Q: The target is the ligand-binding domain of the Caenorhabditis elegans nuclear hormone receptor nhr-91: SGKKLIKELVEMDCLDRLINLKGLRINPSANCDIAPACKRLTRIGDEIVEQLVEWTKTLPFFDELPVEAHTHLLTQRWAELVLLSAGYYACSVFTPDSPDTTEMIDETDEISFTNPQVNLRLLQNRLSLVLGKEIPLEHVAKEAGPLVTRFTTLLHSFSNLKVSPEAYVCIKAITLLHLSADSTLDRSIIDKVNTLQDHFVKTLQIHLHQPGEDAQTTSLAQILDWLPDLRNASSVLLHSKMFYVPFLLCKNPRRLVFDE

The starting minibinder is: MKFFFFSSEKREYRIKKFMKFLRKMMKKGGATFEDLLEFAEEFVSEFDDDDDDDKIFLYFQFRPIALIYYLLRRRRRR

Structure prediction before any mutation:
């Protein structure tokens, strides 16, 4: 049934492993090797892709689609999946801030859900640690400012949806299974992908209508209306040079240092 | 760090062209991941961009696509 499917998807989702990529670990004693920036960034990108492919292989419908379909979907959607995963992780680990609560920009070690300048400073600090040299804030602002601003806005809107783990895994599947209008796949494959996506949309709808929903009821329409914002943010990510930014911003510094 | 932004039309054209060549290379059979990386580097060099930072940036655009293509095909359980 749909309930059992959702439970399996929640159990098999390795969100923590995706966020805590080896290339993004901030460990002063273990990360003494000053490798060239392009090699470090290449490693981070490889790990992201490796984790997304492994996740795809755990999907219950993986064998129902040919490899060409999976290639097409991941190639088109991987940036959306990065943003969605980072945003959901941030919502599950951190408390969304209020615009009335002013934080010291230079002293924050956690992502802000409302203030892009806080996040820009956070990015500067973490990127400097990963690359082993101090990067001027002005340079980070010029190159990553639009991405940081768009991701902050996306994170804020996503936090208002109050997505459960069950809804999250459905949204993730729906995102992966979204075909563009100009898809080059065979008609029979397009129909299969659309049928699978529709199944997850219906499963999500059933989940959202379950009795005992607390406080603010999030509707299917609100979630589906948000997906274009995710797609727009993914375009900003893809046009930037910094695919790792959402994960770098969303890392839990206590978890990374304490657990390792 | 030197980064440049490209128009979405130019990026879409380059991605489509890269995917076409990648399929052609994979038809040869026996391609390793290192072969795909070498191809991505050669493909980036075909563009008339005039400095190494631009070529490195373009390489980072195509590497995830090549890796997706390779990893989905490399291993079937059995």
């Amino acid at each position: 049934s749909g309930k059992k499917l959702i439970k399996e998807l929640v159990e098999m989702d390795c969100l923590d492993r995706l966020i805590n990529l080896k290339g993004l670990r901030i460990n002063p004693s273990a990360n003494c090797d000053i490798a060239p920036a392009c090699k470090r960034l290449t490693r981070i990108g490889d790990e992201i892709v490796e984790q997304l492919v492994e996740w795809t292989k755990t999907l219950p419908f993986f064998d129902e689609l040919p490899v060409e379909a999976h290639t097409h979907l991941l190639t088109q959607r991987w940036a959306e999946l990065v943003l969605l995963s980072a945003g959901y992780y941030a919502c599950s680990v951190f408390t969304p801030d209020s615009p009335d609560t002013t934080e010291m920009i230079d002293e924050t070690d956690e992502i802000s859900f409302t203030n892009p300048q806080v996040n820009l400073r956070l990015l500067q600090n973490r990127l400097s640690l990963v690359l082993g040299k101090e990067i001027p804030l002005e340079h980070v602002a010029k190159e990553a400012g639009p991405l940081v601003t768009r991701f902050t806005t996306l994170l804020h809107s996503f936090s208002n949806l109050k997505v459960s783990p069950e809804a999250y895994v459905c949204i993730k599947a729906i995102t992966l299974l979204h075909l563009s209008a100009d898809s080059t796949l065979d008609r029979s494959i397009i129909d299969k992908v659309n049928t699978l996506q529709d199944h997850f949309v219906k499963t999500l709808q059933i989940h959202l209508h379950q009795p005992g929903e607390d406080a603010q009821t999030t509707s299917l329409a609100q979630i589906l209306d948000w997906l274009p914002d995710l797609r727009n943010a993914s375009s900003v990510l893809l046009h930037s040079k910094m695919f790792y930014v959402p994960f770098l911003l969303c890392k839990n510094p206590r978890r990374l240092v304490f657990d390792e | 760090m030197k980064f440049f932004f490209f128009s979405s039309e130019k990026r879409e054209y380059r991605i489509k062209k890269f995917m076409k060549f990648l399929r052609k290379m994979m038809k040869k059979g026996g391609a390793t991941f290192e072969d795909l990386l070498e191809f991505a580097e050669e493909f980036v060099s075909e563009f008339d961009d005039d400095d190494d930072d631009d070529k490195i940036f373009l390489y980072f655009q195509f590497r995830p696509i090549a890796l997706i293509y390779y990893l989905l095909r490399r291993r079937r359980r059995r």

A: All structures and binding effects here are predictions, and none of these binders has been made or tested.

Q: The first mutant is Phe5Leu/Phe57Tyr. Binder Phe5, in a loop, rests on target His239, and Phe57, in helix 3, on target Ser240 and Lys241. What happens?

A: Predicted binding is essentially unchanged, so the parent sequence stays. Leu5 still meets His239 and Tyr57 keeps Lys241, suggesting that neither site strictly needs phenylalanine.

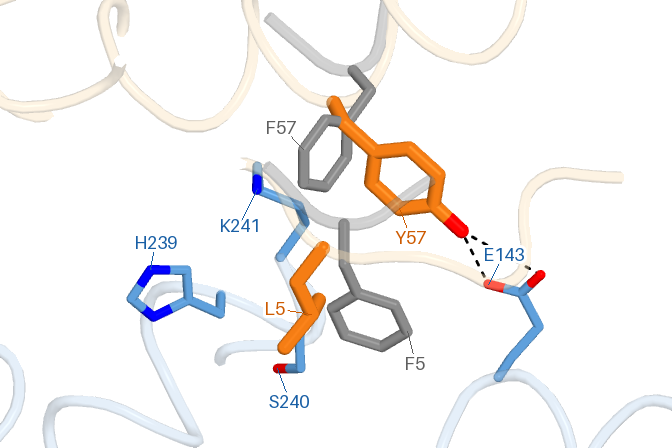
Phe5Leu/Phe57Tyr near target His239, Ser240 and Lys241, with old side chains gray, new ones orange and target residues blue. The close-ups each come from a single predicted structure, whose polar contacts are dashed; only those that persist from model to model count as bonds in the text.

Q: Binder Leu72, in helix 3, sits among target Val53, Phe62, His70, Thr71 and Leu74. What does Leu72Ala do?

A: The mutant is predicted to bind more weakly and has no reliable docked position. Alanine probably leaves this largely hydrophobic pocket underfilled.

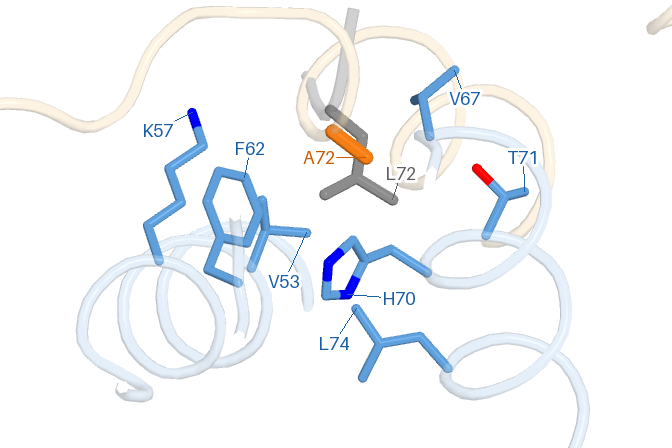
Leu72Ala among target Val53, Phe62, His70, Thr71 and Leu74.

Q: What about Phe60Asn/Ile68Glu? In helix 3, Phe60 touches target Leu41, and Ile68 lies against target Thr71, Leu74 and Trp78.

A: Predicted binding is greatly reduced, and the binder's placement becomes uncertain. Burying a carboxylate beside leucine and tryptophan is a plausible cost, though the mutations are not separated.

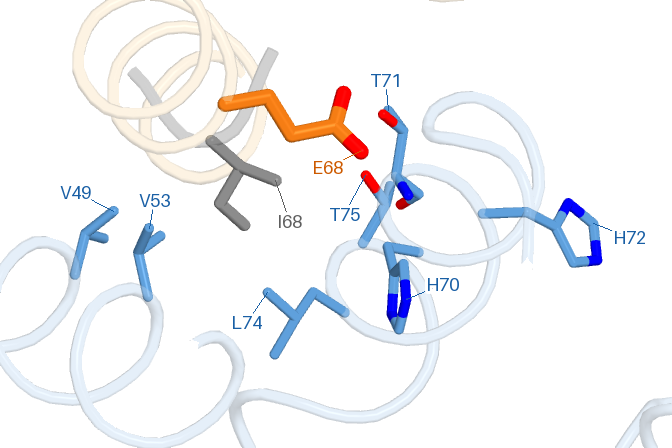
Ile68Glu laid onto the parent's pose, near target Thr71, Leu74 and Thr75.

Q: And Phe5Tyr, which adds a hydroxyl to the ring resting on target His239?

A: Predicted binding stays about level, and the parent sequence remains. The binder shifts and Tyr5 makes no lasting contact, so the His239 contact seems dispensable at this position.

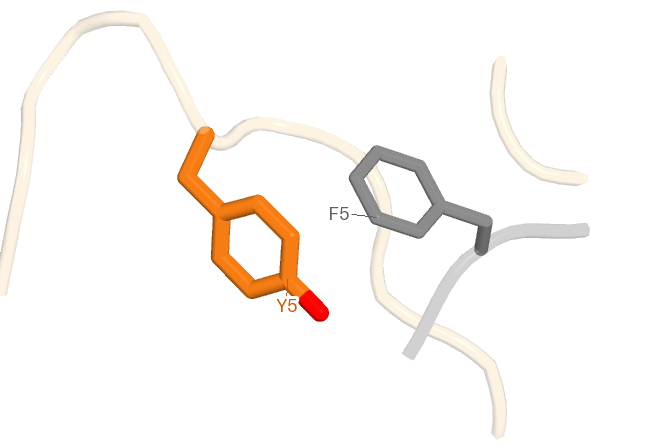
Phe5Tyr with the old binder laid onto the new pose and no target residue close enough to draw.

Q: Phe3Met/Phe57Met replaces the binder's loop ring on target Lys241 and its helix 3 ring on target Ser240 and Lys241. How does it fare?

A: There is little change in predicted binding, and neither mutation is kept. Met3 loses steady contact, but Met57 lies on target His239 and Lys241, and binder Phe60 also reaches Lys241. That rearrangement may compensate.

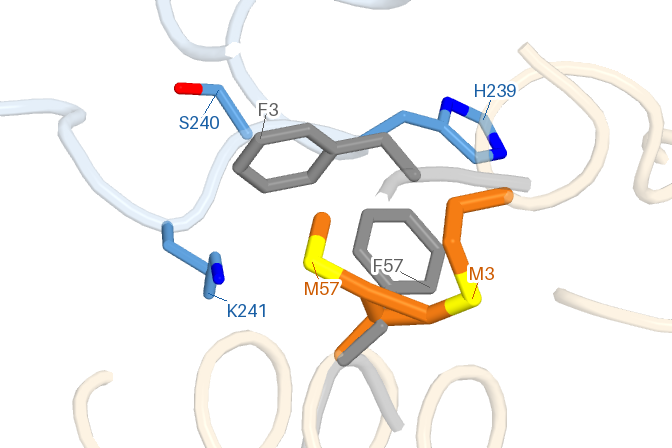
Phe3Met/Phe57Met near target His239, Ser240 and Lys241, with the old binder laid onto the new pose.

Q: In helix 3, Gln61 hydrogen-bonds to the backbone of target Leu238, while Arg63 touches target Thr42 and forms a salt bridge with Asp46. What follows from Gln61Arg/Arg63Ile?

A: Predicted binding is reduced, with no dependable model of the complex. Isoleucine cannot form the salt bridge and arginine may not fit the hydrogen bond, so either could be responsible.

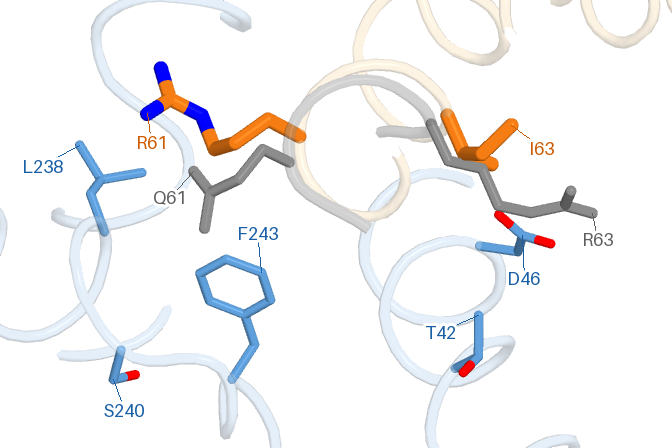
Gln61Arg/Arg63Ile near target Thr42, Asp46 and Leu238.

Q: Binder Arg73, in helix 3, touches target Val67 and hydrogen-bonds to target Thr71. What does Arg73Tyr do?

A: It is predicted to bind more tightly and becomes the parent sequence. Tyr73 covers both Val67 and Thr71, probably offering their methyl groups a better surface. As the binder shifts, its Tyr69 reaches target Thr75, and its Leu71 loses a backbone hydrogen bond to target Lys57.

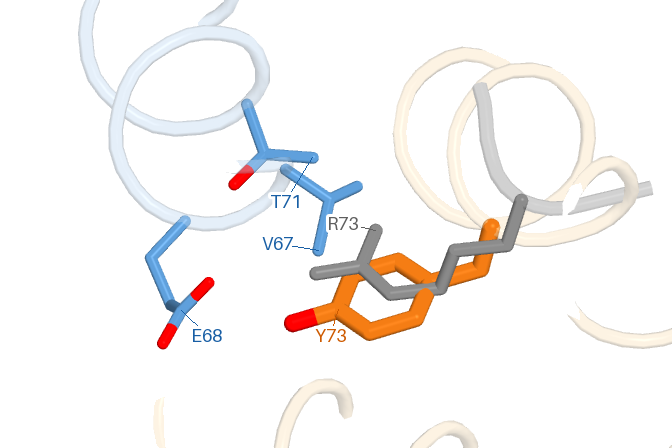
Arg73Tyr beside target Val67, Glu68 and Thr71.

Q: What if that ring on target Val67 and Thr71 gives way to a branched chain, in Tyr73Ile?

A: This mutant is predicted to bind much more weakly. Ile73 reaches only Val67. Binder Ile68 trades target Thr75 and Trp78 for Thr71, and binder Gln61 stops packing against target Leu238. Arginine and tyrosine both extend to Thr71, so reach seems to matter beyond hydrophobicity.

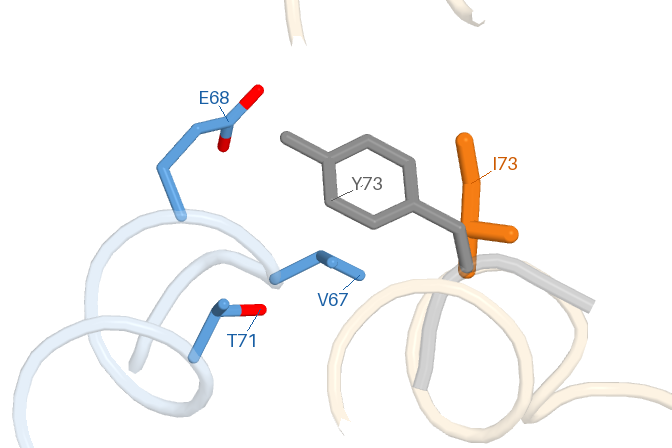
Tyr73Ile beside target Val67, Glu68 and Thr71.

Q: Next is Leu67Glu/Ile68Tyr/Leu72Ile, in helix 3. On the target, Leu67 touches Asp46 and Val49; Ile68 touches Val49, Leu74, Thr75 and Trp78; and Leu72 touches Val53, Phe62, His70 and Thr71. What is the result?

A: Predicted binding drops sharply, and no trustworthy pose emerges. Glu67 could repel target Asp46, Tyr68 could be too bulky, and Ile72 could fit poorly, but their shares are unknown.

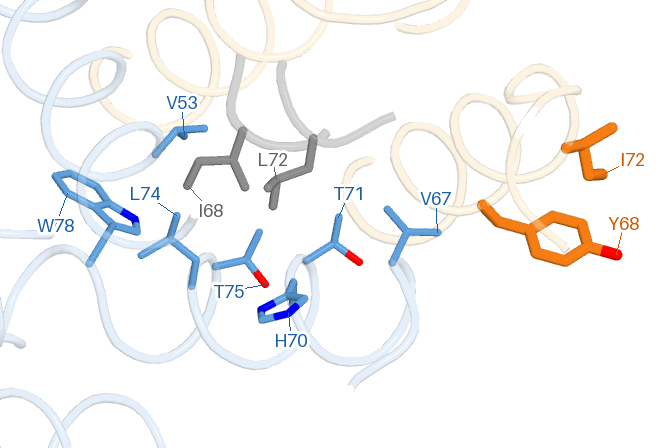
Ile68Tyr/Leu72Ile laid onto the parent's pose, near target Val53, Leu74 and Trp78.

Q: And Ser7Thr/Tyr69Val? Binder Ser7 is in a loop without regular target contact, while Tyr69, in helix 3, lies on target Thr71 and Thr75.

A: Predicted binding is about the same, so the parent sequence stands. Thr7 stays free and Val69 only grazes the threonines. Binder Lys27 gains a salt bridge with target Glu68, while binder Glu12 nears the like-charged target Asp182; these changes may offset one another.

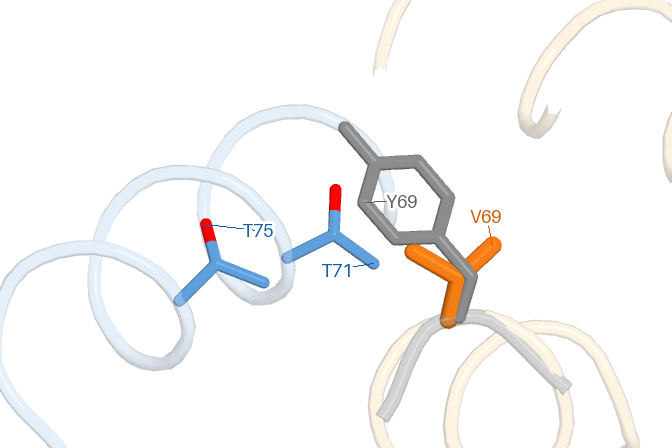
Tyr69Val beside target Thr71 and Thr75.

Q: At the end of helix 3, Arg75 touches target Phe62 and Arg76 touches target Val67. What comes of Arg75Glu/Arg76Phe?

A: Predicted binding is improved, and both mutations enter the parent sequence. Glu75 keeps Phe62 and forms a salt bridge with target Lys57, while Phe76 nestles against target Phe62, Val67 and His70. Charge pairing and aromatic packing may both contribute.

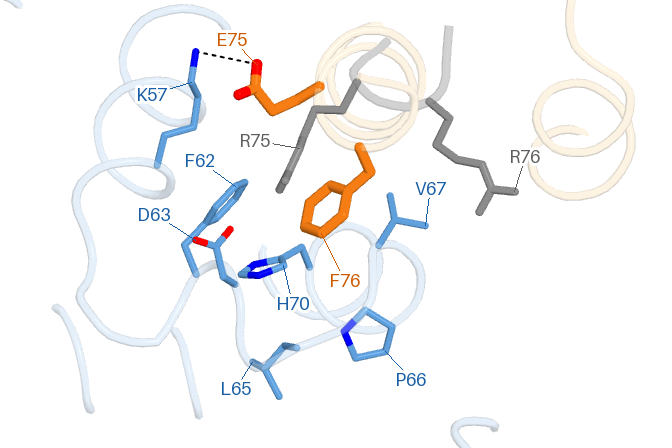
Arg75Glu/Arg76Phe near target Lys57, Phe62, Val67 and His70.

Q: Binder Phe4, in the opening loop, has no consistent partner on the target. Does Phe4Tyr matter?

A: Predicted binding is practically unchanged, and the mutation is not retained. Tyr4 reaches target His239, apparently to little benefit.

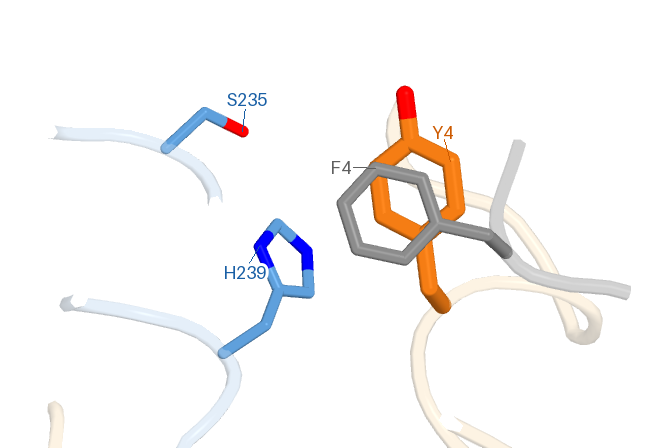
Phe4Tyr near target Ser235 and His239, with the old binder laid onto the new pose.

Q: What about Phe4Tyr/Phe5Arg/Met19Val? Neither loop phenylalanine now holds the target steadily, and Met19, in helix 1, touches target Thr75.

A: The mutant is predicted to bind more tightly and takes over as the parent sequence. Tyr4 meets target Val236, while Arg5 and Val19 lack stable contacts. Binder Ile68 and Tyr69 also leave Thr75, and binder Arg11 loses a hydrogen bond to target His239. These contacts do not explain the gain, and Phe4Tyr alone is neutral.

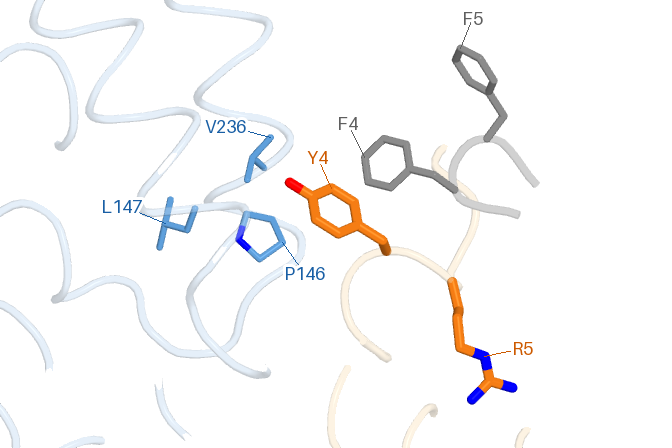
Phe4Tyr/Phe5Arg near target Pro146, Leu147 and Val236, with the old binder laid onto the new pose.

Q: Gln61Glu/Tyr69Thr alters the binder's hydrogen bond to the target Leu238 backbone and its ring on target Thr71. What is the effect?

A: Predicted binding is reduced. Glu61 hardly reaches Leu238, Thr69 keeps Thr71, and binder Leu72 loses target Phe62. Binder Lys27 pairs with target Glu68 and binder Ile68 regains target Thr75, evidently without compensating. Glutamate lacks glutamine's hydrogen-bond donor, a possible cause that this pair does not isolate.

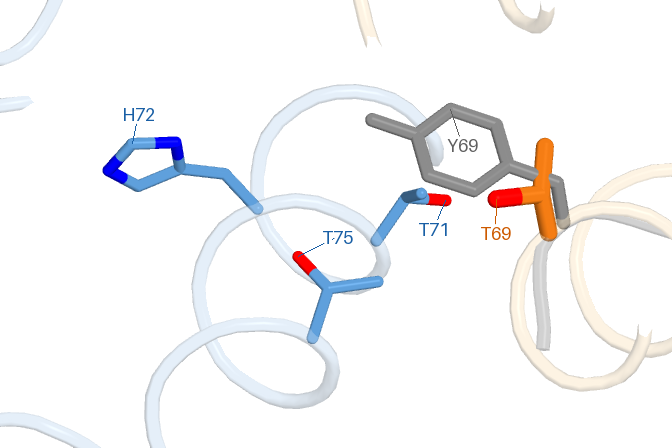
Tyr69Thr near target Thr71, His72 and Thr75.

Q: Consider Phe3Met/Leu72Phe/Phe76Met. On the target, Phe3 now touches Pro146, His239 and Ser240; Leu72 touches Val53, Phe62, His70 and Thr71; and Phe76 touches Phe62, Pro66, Val67 and His70. How does it compare?

A: It is predicted to bind more weakly. Met3 comes loose, Met76 retains only Val67, and Phe72 gains target Thr56 and Leu74 but leaves Phe62. Binder Glu75 also loses Phe62, so uncovering that target ring may be the combined cost.

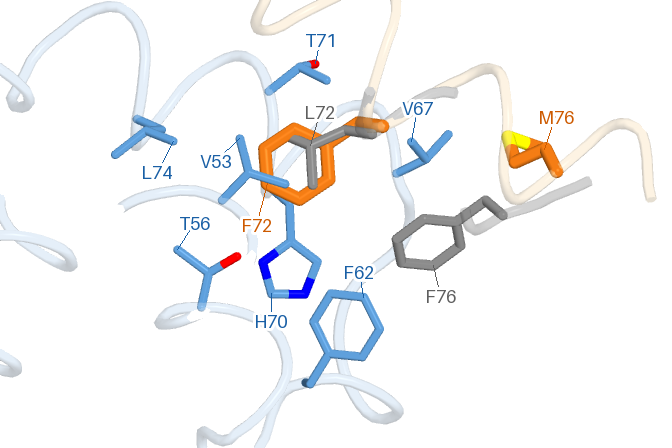
Leu72Phe/Phe76Met near target Val53, Thr56, Phe62, Val67 and His70.

Q: And Lys2Pro/Phe60Ser? Binder Lys2, in the opening loop, has no settled contact, and Phe60 now lies on target Lys241.

A: Predicted binding is improved, making this the parent sequence. Pro2 just brushes target Glu143, and Ser60 still touches Lys241. The contacts offer no clear reason, although proline might stiffen the loop and serine might suit a charged neighbor.

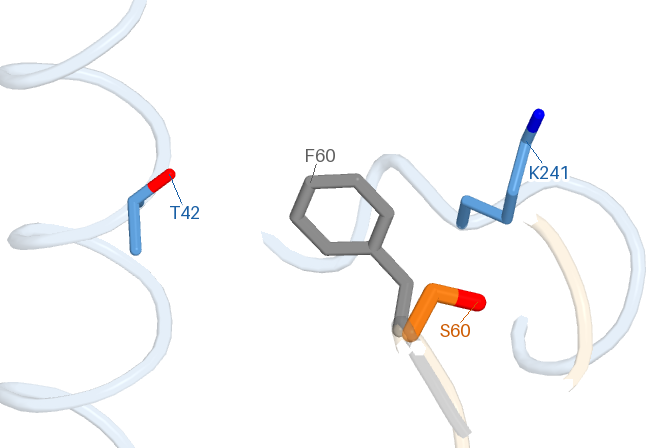
Phe60Ser near target Thr42 and Lys241.

Q: What does Phe3Tyr do, at the binder ring lying on target Pro146, His239 and Ser240?

A: Predicted binding barely moves, and the parent sequence is kept. Tyr3 has no persistent contact, but binder Tyr4 hydrogen-bonds to target Ser235, suggesting that the loop has alternative ways to sit.

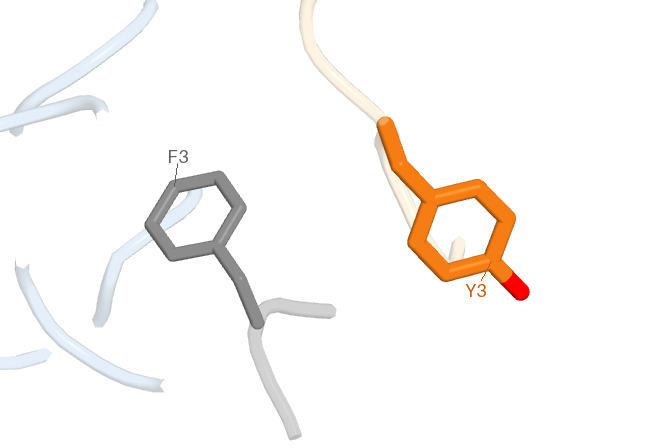
Phe3Tyr with the old binder laid onto the new pose and no target residue near enough to show.

Q: Binder Tyr69 rests on target Thr71, and Phe76 on target Phe62, Val67 and His70. What happens with Tyr69Arg/Phe76Leu?

A: Weaker binding is predicted. Both new side chains keep those partners, and binder Ile68 gains Thr71, but binder Leu72 loses Phe62 and Tyr73 loses Thr71. The helix may sit less snugly, with either mutation a possible cause.

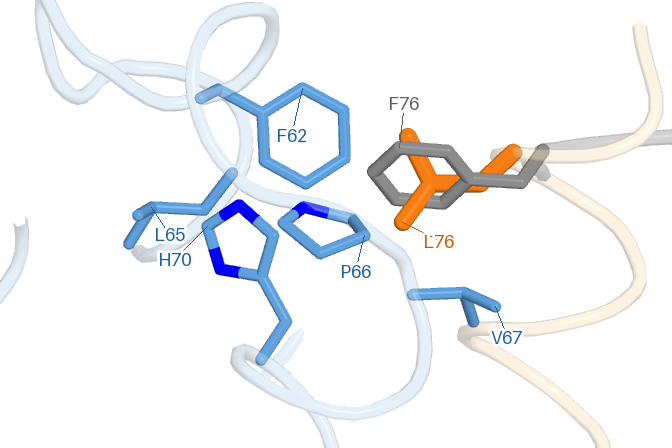
Phe76Leu near target Phe62, Val67 and His70.

Q: Which design is best overall?

A: The one carrying Lys2Pro/Phe4Tyr/Phe5Arg/Met19Val/Phe60Ser/Arg73Tyr/Arg75Glu/Arg76Phe. It has a confidently modelled interface and is predicted to bind much more tightly than the starting design.

Its sequence is: MPFYRFSSEKREYRIKKFVKFLRKMMKKGGATFEDLLEFAEEFVSEFDDDDDDDKIFLYSQFRPIALIYYLLYREFRR

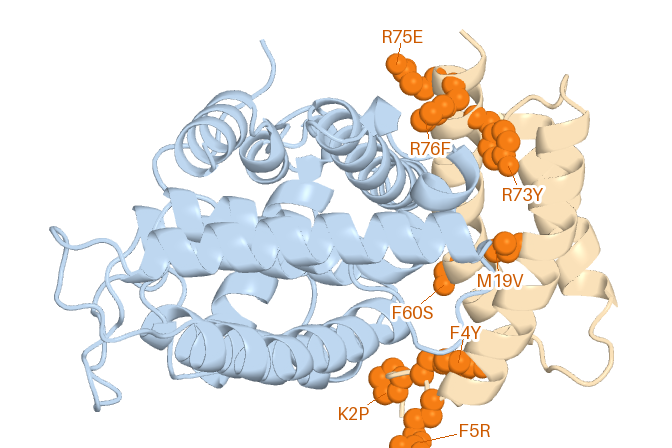
The final complex, with the target pale blue, the binder pale orange and side chains that differ from the start as orange spheres.

Q: What does this target want from a binder?

A: The predictions favor an interface carried by helix 3, with aliphatic side chains at its center: binder Leu67 on target Val49, Ile68 on target Leu74 and Trp78, and Leu72 against target Val53 and Phe62. Toward the helix end, they favor aromatic rings, with binder Tyr73 spanning target Val67 and Thr71, and Phe76 covering target Phe62 and His70.

The favored polar pairings are binder Gln61 with the target Leu238 backbone, binder Arg63 with target Asp46, and binder Glu75 with target Lys57. The evidence for these, and for positions 67, 68 and 76, comes from combined mutations. The opening loop and position 57 appear more tolerant, and position 60 needs no ring.

The predictions argue against shrinking Leu72 to alanine or putting isoleucine at 73. More tentatively, they disfavor acidic residues at 61, 67 or 68, and changes that pull the binder off target Phe62.